# Designing a minibinder against a Bacteroidota cyclic nucleotide-binding domain-containing protein

Target, a cyclic nucleotide-binding domain-containing protein from Bacteroidota: MLLEKLLEEFHMDLGMINPEQSRLYDSFFEKMSLKRNTFLIQEGEVERYSYFIAEGMARCWTLNHKGEEQTFWFCKAGTFSMSNISFTLQEKSEFSVQLLVDSVIYRINTEKVNDLYAAIPPLKITFGDLTARLLSRLLKRNIDLIKYSPEQYYLYMMEEYGPVFNSIPLKDIASYLGITPQALSRIRKRIF

Starting binder: SELDEARKEARKIYRKAKKEIKKMEEESDEDGGDPRERRIQRNRVMISALFQISRALGGQFVFF

The predicted pose of the binder on its target:
């Protein structure tokens, strides 16, 4: 069940949401199998869907003013894509979300969101809590990028992402850590 | 409606944060400062805006 998988990722349970409502949640989504390198959203587009990644992984990236790719986030299985601002506010996306591997995703159209909340009244409270936990995670990750060396953070990523970490191109890891490919190569030599 | 007004406020917060980030990028190019530190500071501005947007939308900010 999508909702249980999402809440478990953030150490939450269903709370007041019963199992039938959890099944109803799933019915609002369309399942899709997509190949690696597929864009869920491209920078400059307005997103009409929100995407849950059931299997696989995506990266969030943009071009800097020099035209270089800058990766700032990786979306692992059990989470939604980071395009929620574009989806929720109907603003043009500031970044692209692109699959790194063949993935299974579930999507919901923006037009169904009000119906979803009406169908599952306790969902609003649960998602309020979920939002706070996600935003706290984003803040912690931002702090940790200052607090820890790139080598310490690389080791953390290996543990956090598990086997799928090997599917992330080294250039995207270096970009995410804010280091050169040469610096990443030196880090990898020390670990392996 | 109340939701429409909440979305207007959320857009205002979002657009203000984008302007601030763009200004920070322009200043960083002139100073030649540490790219990692600049990125983290820009992220703080957006994360703060996301907290404000979440409050304005009362949980309907939602699909992460």
């Amino acid at each position: 069940m999508l909702l249980e998988k999402l809440l478990e990722e953030f150490h939450m349970d269903l709370g007041m949401i019963n199992p039938e409502q959890s099944r109803l949640y799933d019915s609002f989504f369309e399942k899709m199998s997509l190949k690696r390198n597929t864009f869920l959203i491209q920078e400059g587009e307005v997103e009409r869907y929100s995407y849950f990644i059931a299997e696989g992984m995506a990266r969030c990236w943009t071009l800097n003013h020099k035209g270089e790719e800058q990766t700032f986030w990786f979306c692992k299985a059990g989470t939604f894509s980071m395009s929620n601002i574009s989806f929720t506010l109907q603003e043009k996306s500031e970044f692209s979300v692109q699959l790194l591997v063949d993935s299974v995703i579930y999507r919901i159209n923006t037009e169904k969101v009000n119906d979803l909340y009406a169908a599952i009244p306790p969902l609003k409270i649960t998602f309020g809590d979920l939002t706070a936990r996600l935003l706290s995670r984003l803040l912690k990750r931002n702090i940790d990028l200052i607090k820890y060396s790139p080598e310490q953070y690389y080791l953390y990523m290996m543990e956090e992402y598990g086997p799928v970490f090997n599917s992330i191109p080294l250039k995207d890891i270096a970009s995410y850590l804010g280091i050169t490919p040469q610096a990443l190569s030196r880090i990898r030599k020390r670990i392996f | 409606s109340e939701l429409d007004e909440a979305r207007k406020e959320a857009r205002k917060i979002y657009r203000k944060a984008k302007k601030e980030i763009k200004k920070m990028e322009e200043e960083s190019d002139e100073d030649g400062g540490d790219p990692r530190e600049r990125r983290i500071q820009r992220n703080r501005v957006m994360i703060s805006a996301l907290f404000q947007i979440s409050r304005a939308l009362g949980g309907q900010f939602v699909f992460f």

All structures and effects on binding described here are computed predictions, plausible but not measured.

## The binder's two helices

The mutant A10L/R39Y has reduced predicted binding. In the starting binder, A10 in helix 1 rests against target L89, and R39 in helix 2 hydrogen-bonds to the backbone of target Y176. The mutant cannot be placed reliably on the target, so its contacts offer no explanation. The starting binder remains the template.

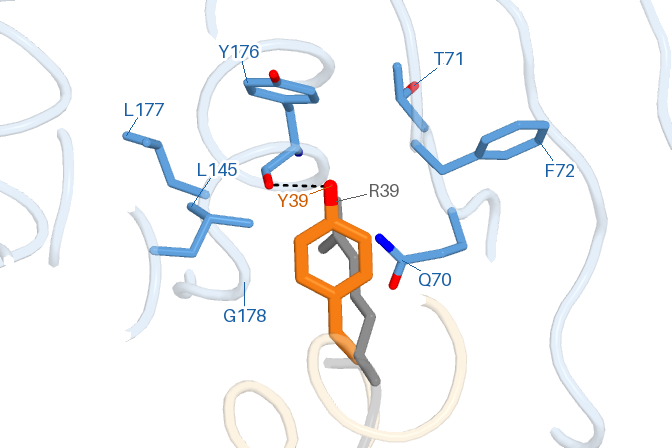
R39Y near target L145, Y176 and L177, with the old side chain gray, the new one orange and target residues blue. In every panel, a dashed line is a polar contact in that particular model; the text follows the consensus of the predictions, so the two can differ.

R39M/Q41L is computed to be favorable and becomes the template. M39 gives up the hydrogen bond to target Y176 and lies against target L145, while binder I40 loses its packing on target N142. Position 41, also in helix 2, has no lasting contact before or after. A flexible, nonpolar methionine plausibly suits the leucine surface, but the two changes are not tested separately.

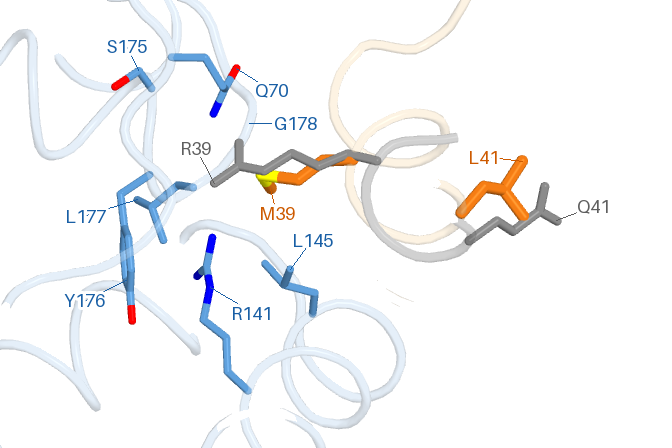
R39M and Q41L, with target R141, L145 and Y176.

With A10T/R36D/F51V, predicted binding is greatly reduced, and the template stays. No reliable pose emerges. In the template, A10 touches target L89, F51 covers target L135, and R36 donates hydrogen bonds to the backbone of target L145, Y148 and L177. Aspartate cannot donate such bonds and valine has less reach than phenylalanine, but the loss cannot be assigned to any one change.

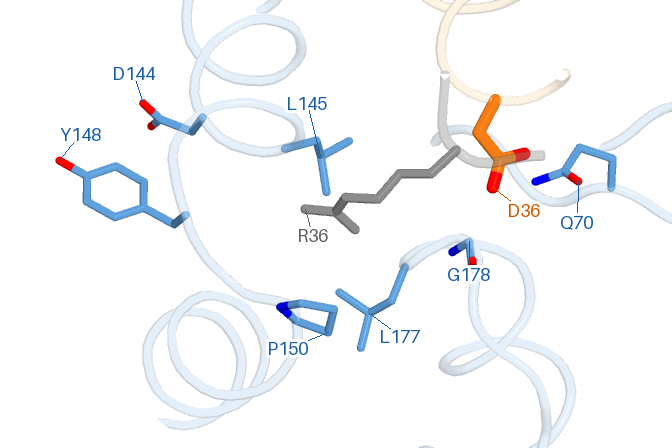
R36D, with target L145, Y148, P150 and L177.

N43M/I53V, in helix 2, is computed to be unfavorable and is dropped. N43 hydrogen-bonds to target N142, whereas M43 lies against target R141 and L145. Binder M39 moves from L145 to target Y176, L177 and G178, and binder A10 leaves target L89. V53 loses the faint contact of I53 with target I85. Breaking the asparagine pair and displacing M39 may both contribute.

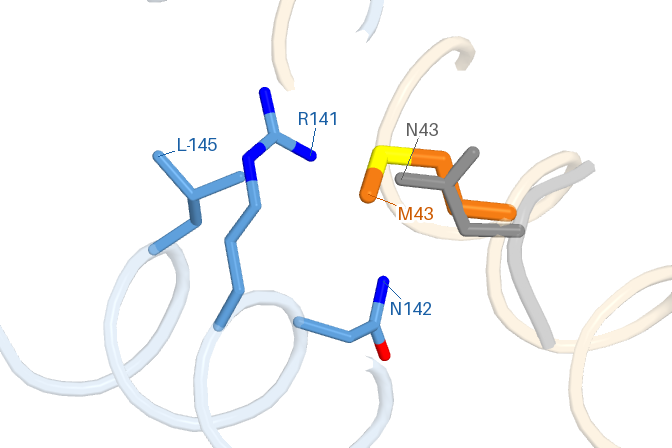
N43M, with target R141, N142 and L145.

Predicted binding falls sharply for R11Q/M39S/L50M, so the template is retained. Q11 keeps the hydrogen bond to the backbone of target L89 but, being neutral, loses the salt bridge to target E91. S39 no longer reaches target L145. M50 stays on target L135 while exchanging target I85 for L138. Binder D29 and R36 also lose hydrogen bonds, to target H65 and Y148 respectively, so the cost may be spread across the interface.

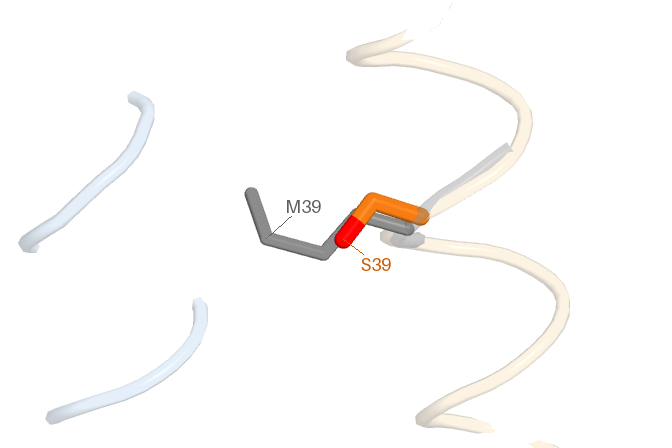
M39S, with the old binder laid onto the new pose and no target residue close enough to be drawn.

## Helix 1 and the start of the C-terminal loop

S28N/Q60S leaves predicted binding essentially unchanged and is not kept. Neither residue at position 28, in helix 1, engages the target. At loop position 60, glutamine and serine both only graze target T88 and K124, so there is apparently little to lose.

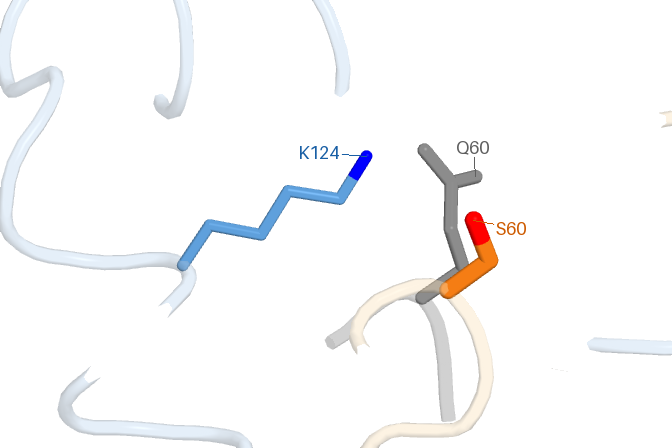
Q60S, with target K124.

R7I is likewise computed to be neutral, and the template stays. Both side chains merely brush target L89 from helix 1. The position seems too peripheral for a hydrophobic residue to gain useful burial.

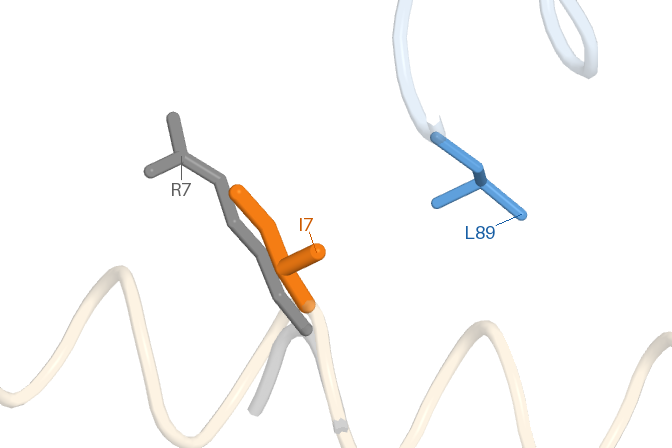
R7I, with target L89.

For R15K, predicted binding is about the same, and the change is set aside. The salt bridge from R15 to target E91 fades to a light contact with lysine, while binder M39 picks up target G178. This bridge appears dispensable, perhaps because binder R11 also pairs with E91.

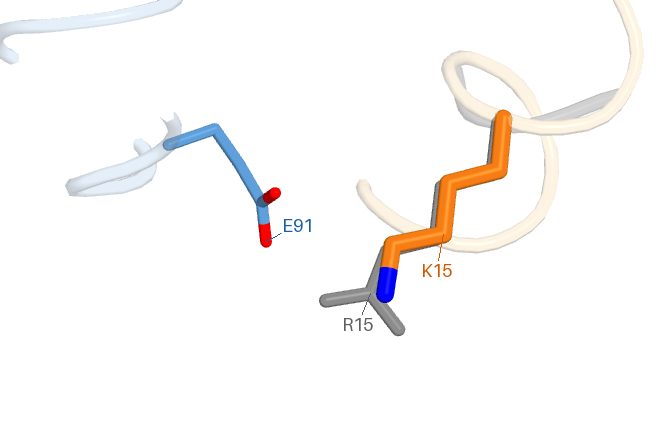
R15K, with target E91.

Q60N improves predicted binding and joins the template. Where glutamine only skims target T88 and K124, asparagine forms a hydrogen bond to K124. Since serine makes no such bond either, the benefit probably comes from holding an acceptor at a suitable distance from the lysine.

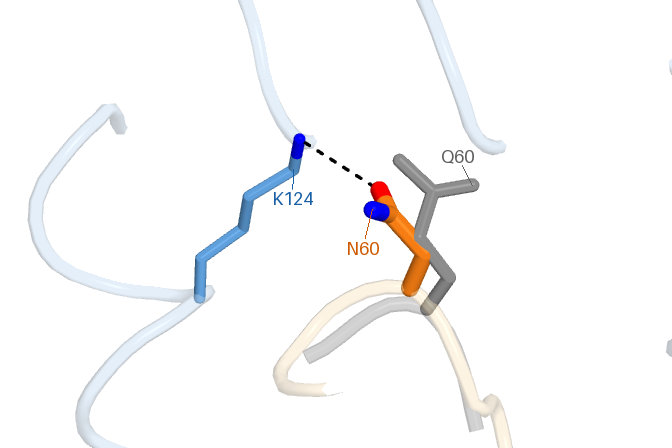
Q60N, with target K124.

## The C-terminal loop and the end of helix 2

R7L/L57H/V62Y is computed to be unfavorable and is not carried forward. L7 remains marginal, and H57 loses the light contact of L57 with target T88 and L89. In the loop, V62 rests on target F87, whereas Y62 lies against target Y117, K124 and F127 and makes a backbone hydrogen bond to target T88. Other contacts form too, but binder G59 and N60 lose their hydrogen bonds to target Y117 and K124. The bulky ring may rearrange the loop at a net cost, though H57 could also be responsible.

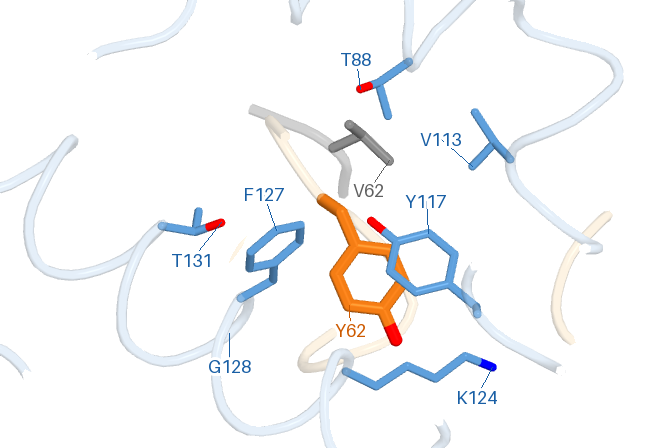
V62Y, with target T88, Y117, K124 and F127.

V62H alone makes no appreciable difference to predicted binding, so V62 stays. Histidine leaves target F87 to stack against and hydrogen-bond with target Y117, while binder G59 loses its backbone bond to that tyrosine. One interaction seems simply to replace another.

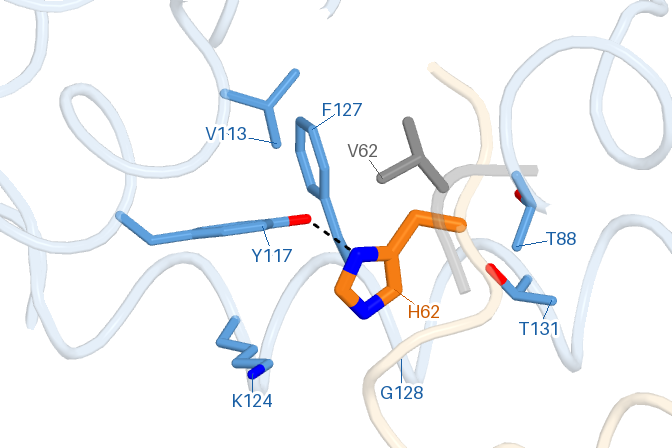
V62H, with target T88, Y117 and F127.

Predicted binding is also unchanged for I53M/G59P/V62H, which is not adopted. M53 reaches target L89, and H62 contacts target F87 and hydrogen-bonds to Y117. P59 rests on target K124 in place of the glycine's backbone bond to Y117. Binder Y14 and F61 lose packing on target E91 and I85 respectively, so gains and losses may cancel.

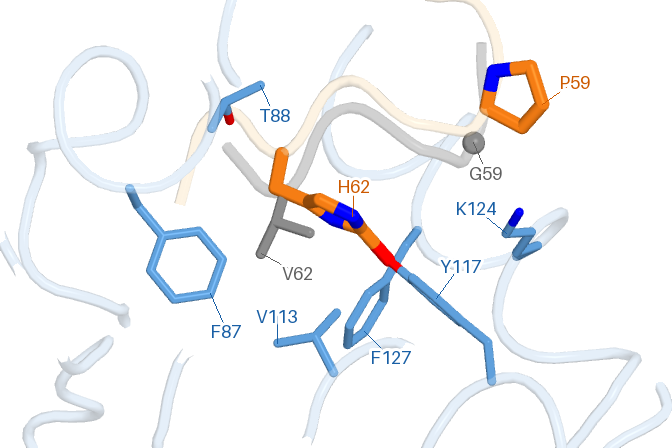
V62H and G59P, with target F87, Y117 and K124.

E30Q/L50F/F63W reduces predicted binding, leaving the template in place. Position 30 stays clear of the target, and F50 adds target L138 to the I85 and L135 contacts of leucine. F63 sits among target M82, N84, T131, L134, L135 and L138, but W63 keeps only N84, with an added backbone hydrogen bond. Binder G59 and F61 also lose contacts. Tryptophan may be too large for this mostly hydrophobic pocket, although its effect is not isolated.

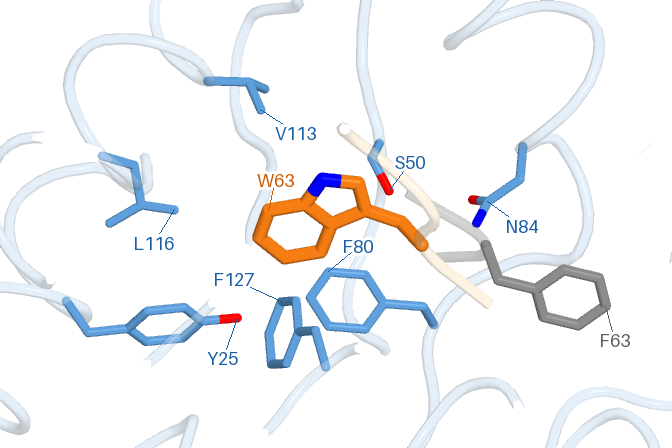
F63W, with target F80, N84 and F127.

R44A/S54Y/F63L is computed to be favorable and becomes the template. S54, in helix 2, hardly reaches the target, whereas Y54 spreads over target G128, T131, A132 and L135 and hydrogen-bonds to the G128 backbone. The small glycine and alanine presumably leave room for a ring. L63 retains target T131, L134 and L135 and forms a backbone-to-backbone hydrogen bond with target S83. Position 44 is marginal before and after. Binder D29 gains a salt bridge to target K66, while G59 and F61 lose contacts with target Y117 and N84 respectively. Y54 and L63 are both plausible contributors.

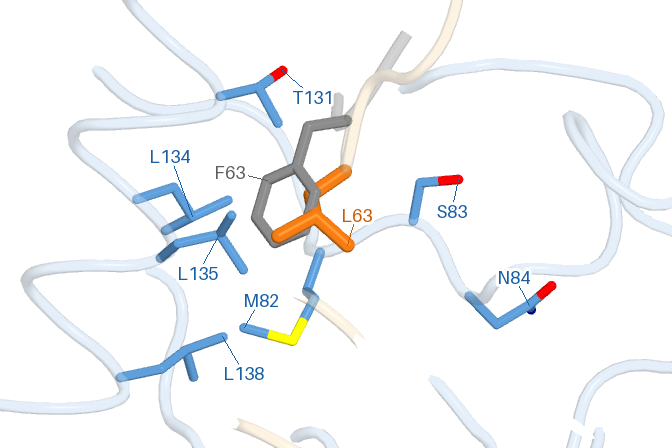
F63L, with target S83, T131, L134 and L135.

## Around the aromatic residues of helix 2 and the loop

Predicted binding is reduced for R36K/F51M/F64Y, and the template stands. K36 keeps the hydrogen bond to the backbone of target L145 but loses those to Y148 and L177, consistent with lysine lacking the broad donor group of arginine. M51 keeps target L139 but leaves L135. Y64 retains target F80 and L130 and the backbone bond to target S50, but loses F127. Binder F61 also stops packing on target T131. Any of these losses could matter.

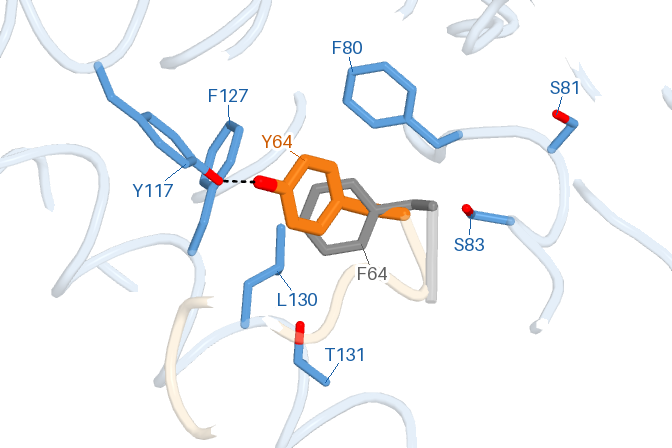
F64Y, with target F80, F127 and L130.

R7L/F51Y/V62H is computed to be about neutral and is not kept. L7 again only grazes target T88 and L89. Y51 holds target L135 but loses L139. H62 preserves the valine's contacts with target F87 and F127 and adds hydrogen bonds to T88 and Y117. The added bonds bring no net gain, perhaps because burying polar groups has its own cost.

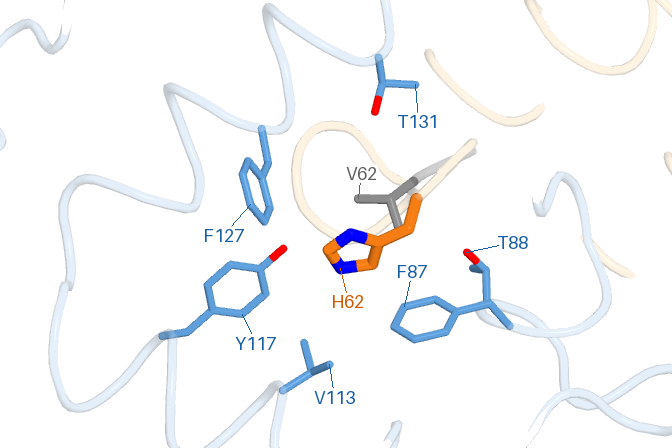
V62H, with target F87, T88, Y117 and F127.

F61Y/V62A/F64L lowers predicted binding and is discarded. Y61 still touches target T131 but loses the backbone hydrogen bond to it and the packing on target T88. A62 gives up firm contact with target F87 and F127. L64 makes only light contacts, without the phenylalanine's packing on target F80, F127 and L130 or the backbone bond to target S50. Binder L63 also leaves target L134 and L135, suggesting that these loop residues seat one another.

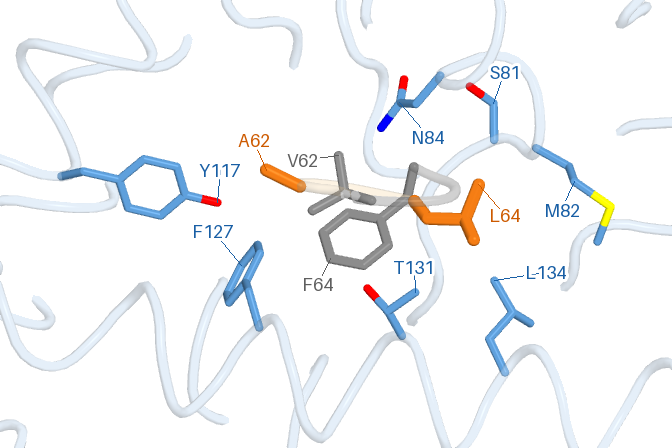
F64L and V62A, with target Y117, F127, T131 and L134.

With I53M, predicted binding is essentially unchanged, and I53 stays. Methionine lies against target I85 and L89, where isoleucine only brushes I85. The contacts do not explain why this extra packing brings no benefit.

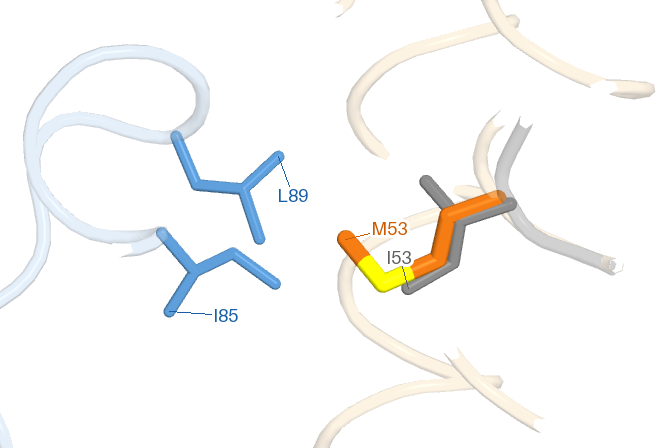
I53M, with target I85 and L89.

## What the target wants from a binder

The best design carries R39M/Q41L/R44A/S54Y/Q60N/F63L. Its interface is modelled with confidence, and its predicted binding is greatly improved over the start.

Final binder: SELDEARKEARKIYRKAKKEIKKMEEESDEDGGDPRERMILRNAVMISALFQIYRALGGNFVLF

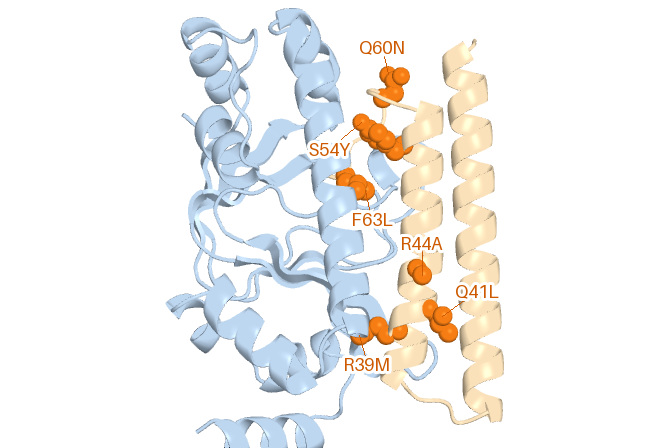
The final complex, with the target pale blue, the binder pale orange and side chains that differ from the start as orange spheres.

Along helix 2, the predictions favor a hydrophobic face with specific polar contacts at one end. Binder M39 and I40 cover target L145, while I47, L50 and F51 cover the surface formed by target I85, L135, L138 and L139. Binder Y54 lies over target G128 and A132. Arginine at binder position 36 suits the backbone of target L145, Y148 and L177, and asparagine at 43 pairs with target N142.

In the loop, the predictions favor binder N60 for target K124, F61 against target T88 and T131, leucine at 63 for target L134 and L135, and F64 among target F80, F127 and L130. Binder position 62 accepts valine or histidine. In helix 1, binder R11 and K18 supply positive charge for target E91 and E94, Y14 covers target I85 and L89, and D29 meets target H65 and K66. The changes tried alone at binder positions 7, 15 and 53 make little computed difference.

The predictions argue against replacing binder A10, R11, R36, N43 or F64, against serine or tyrosine at 39, against tryptophan at 63, and against alanine or tyrosine at 62. These cautions all come from combined mutants and are less certain than the preference for N60, the only favorable change tested alone.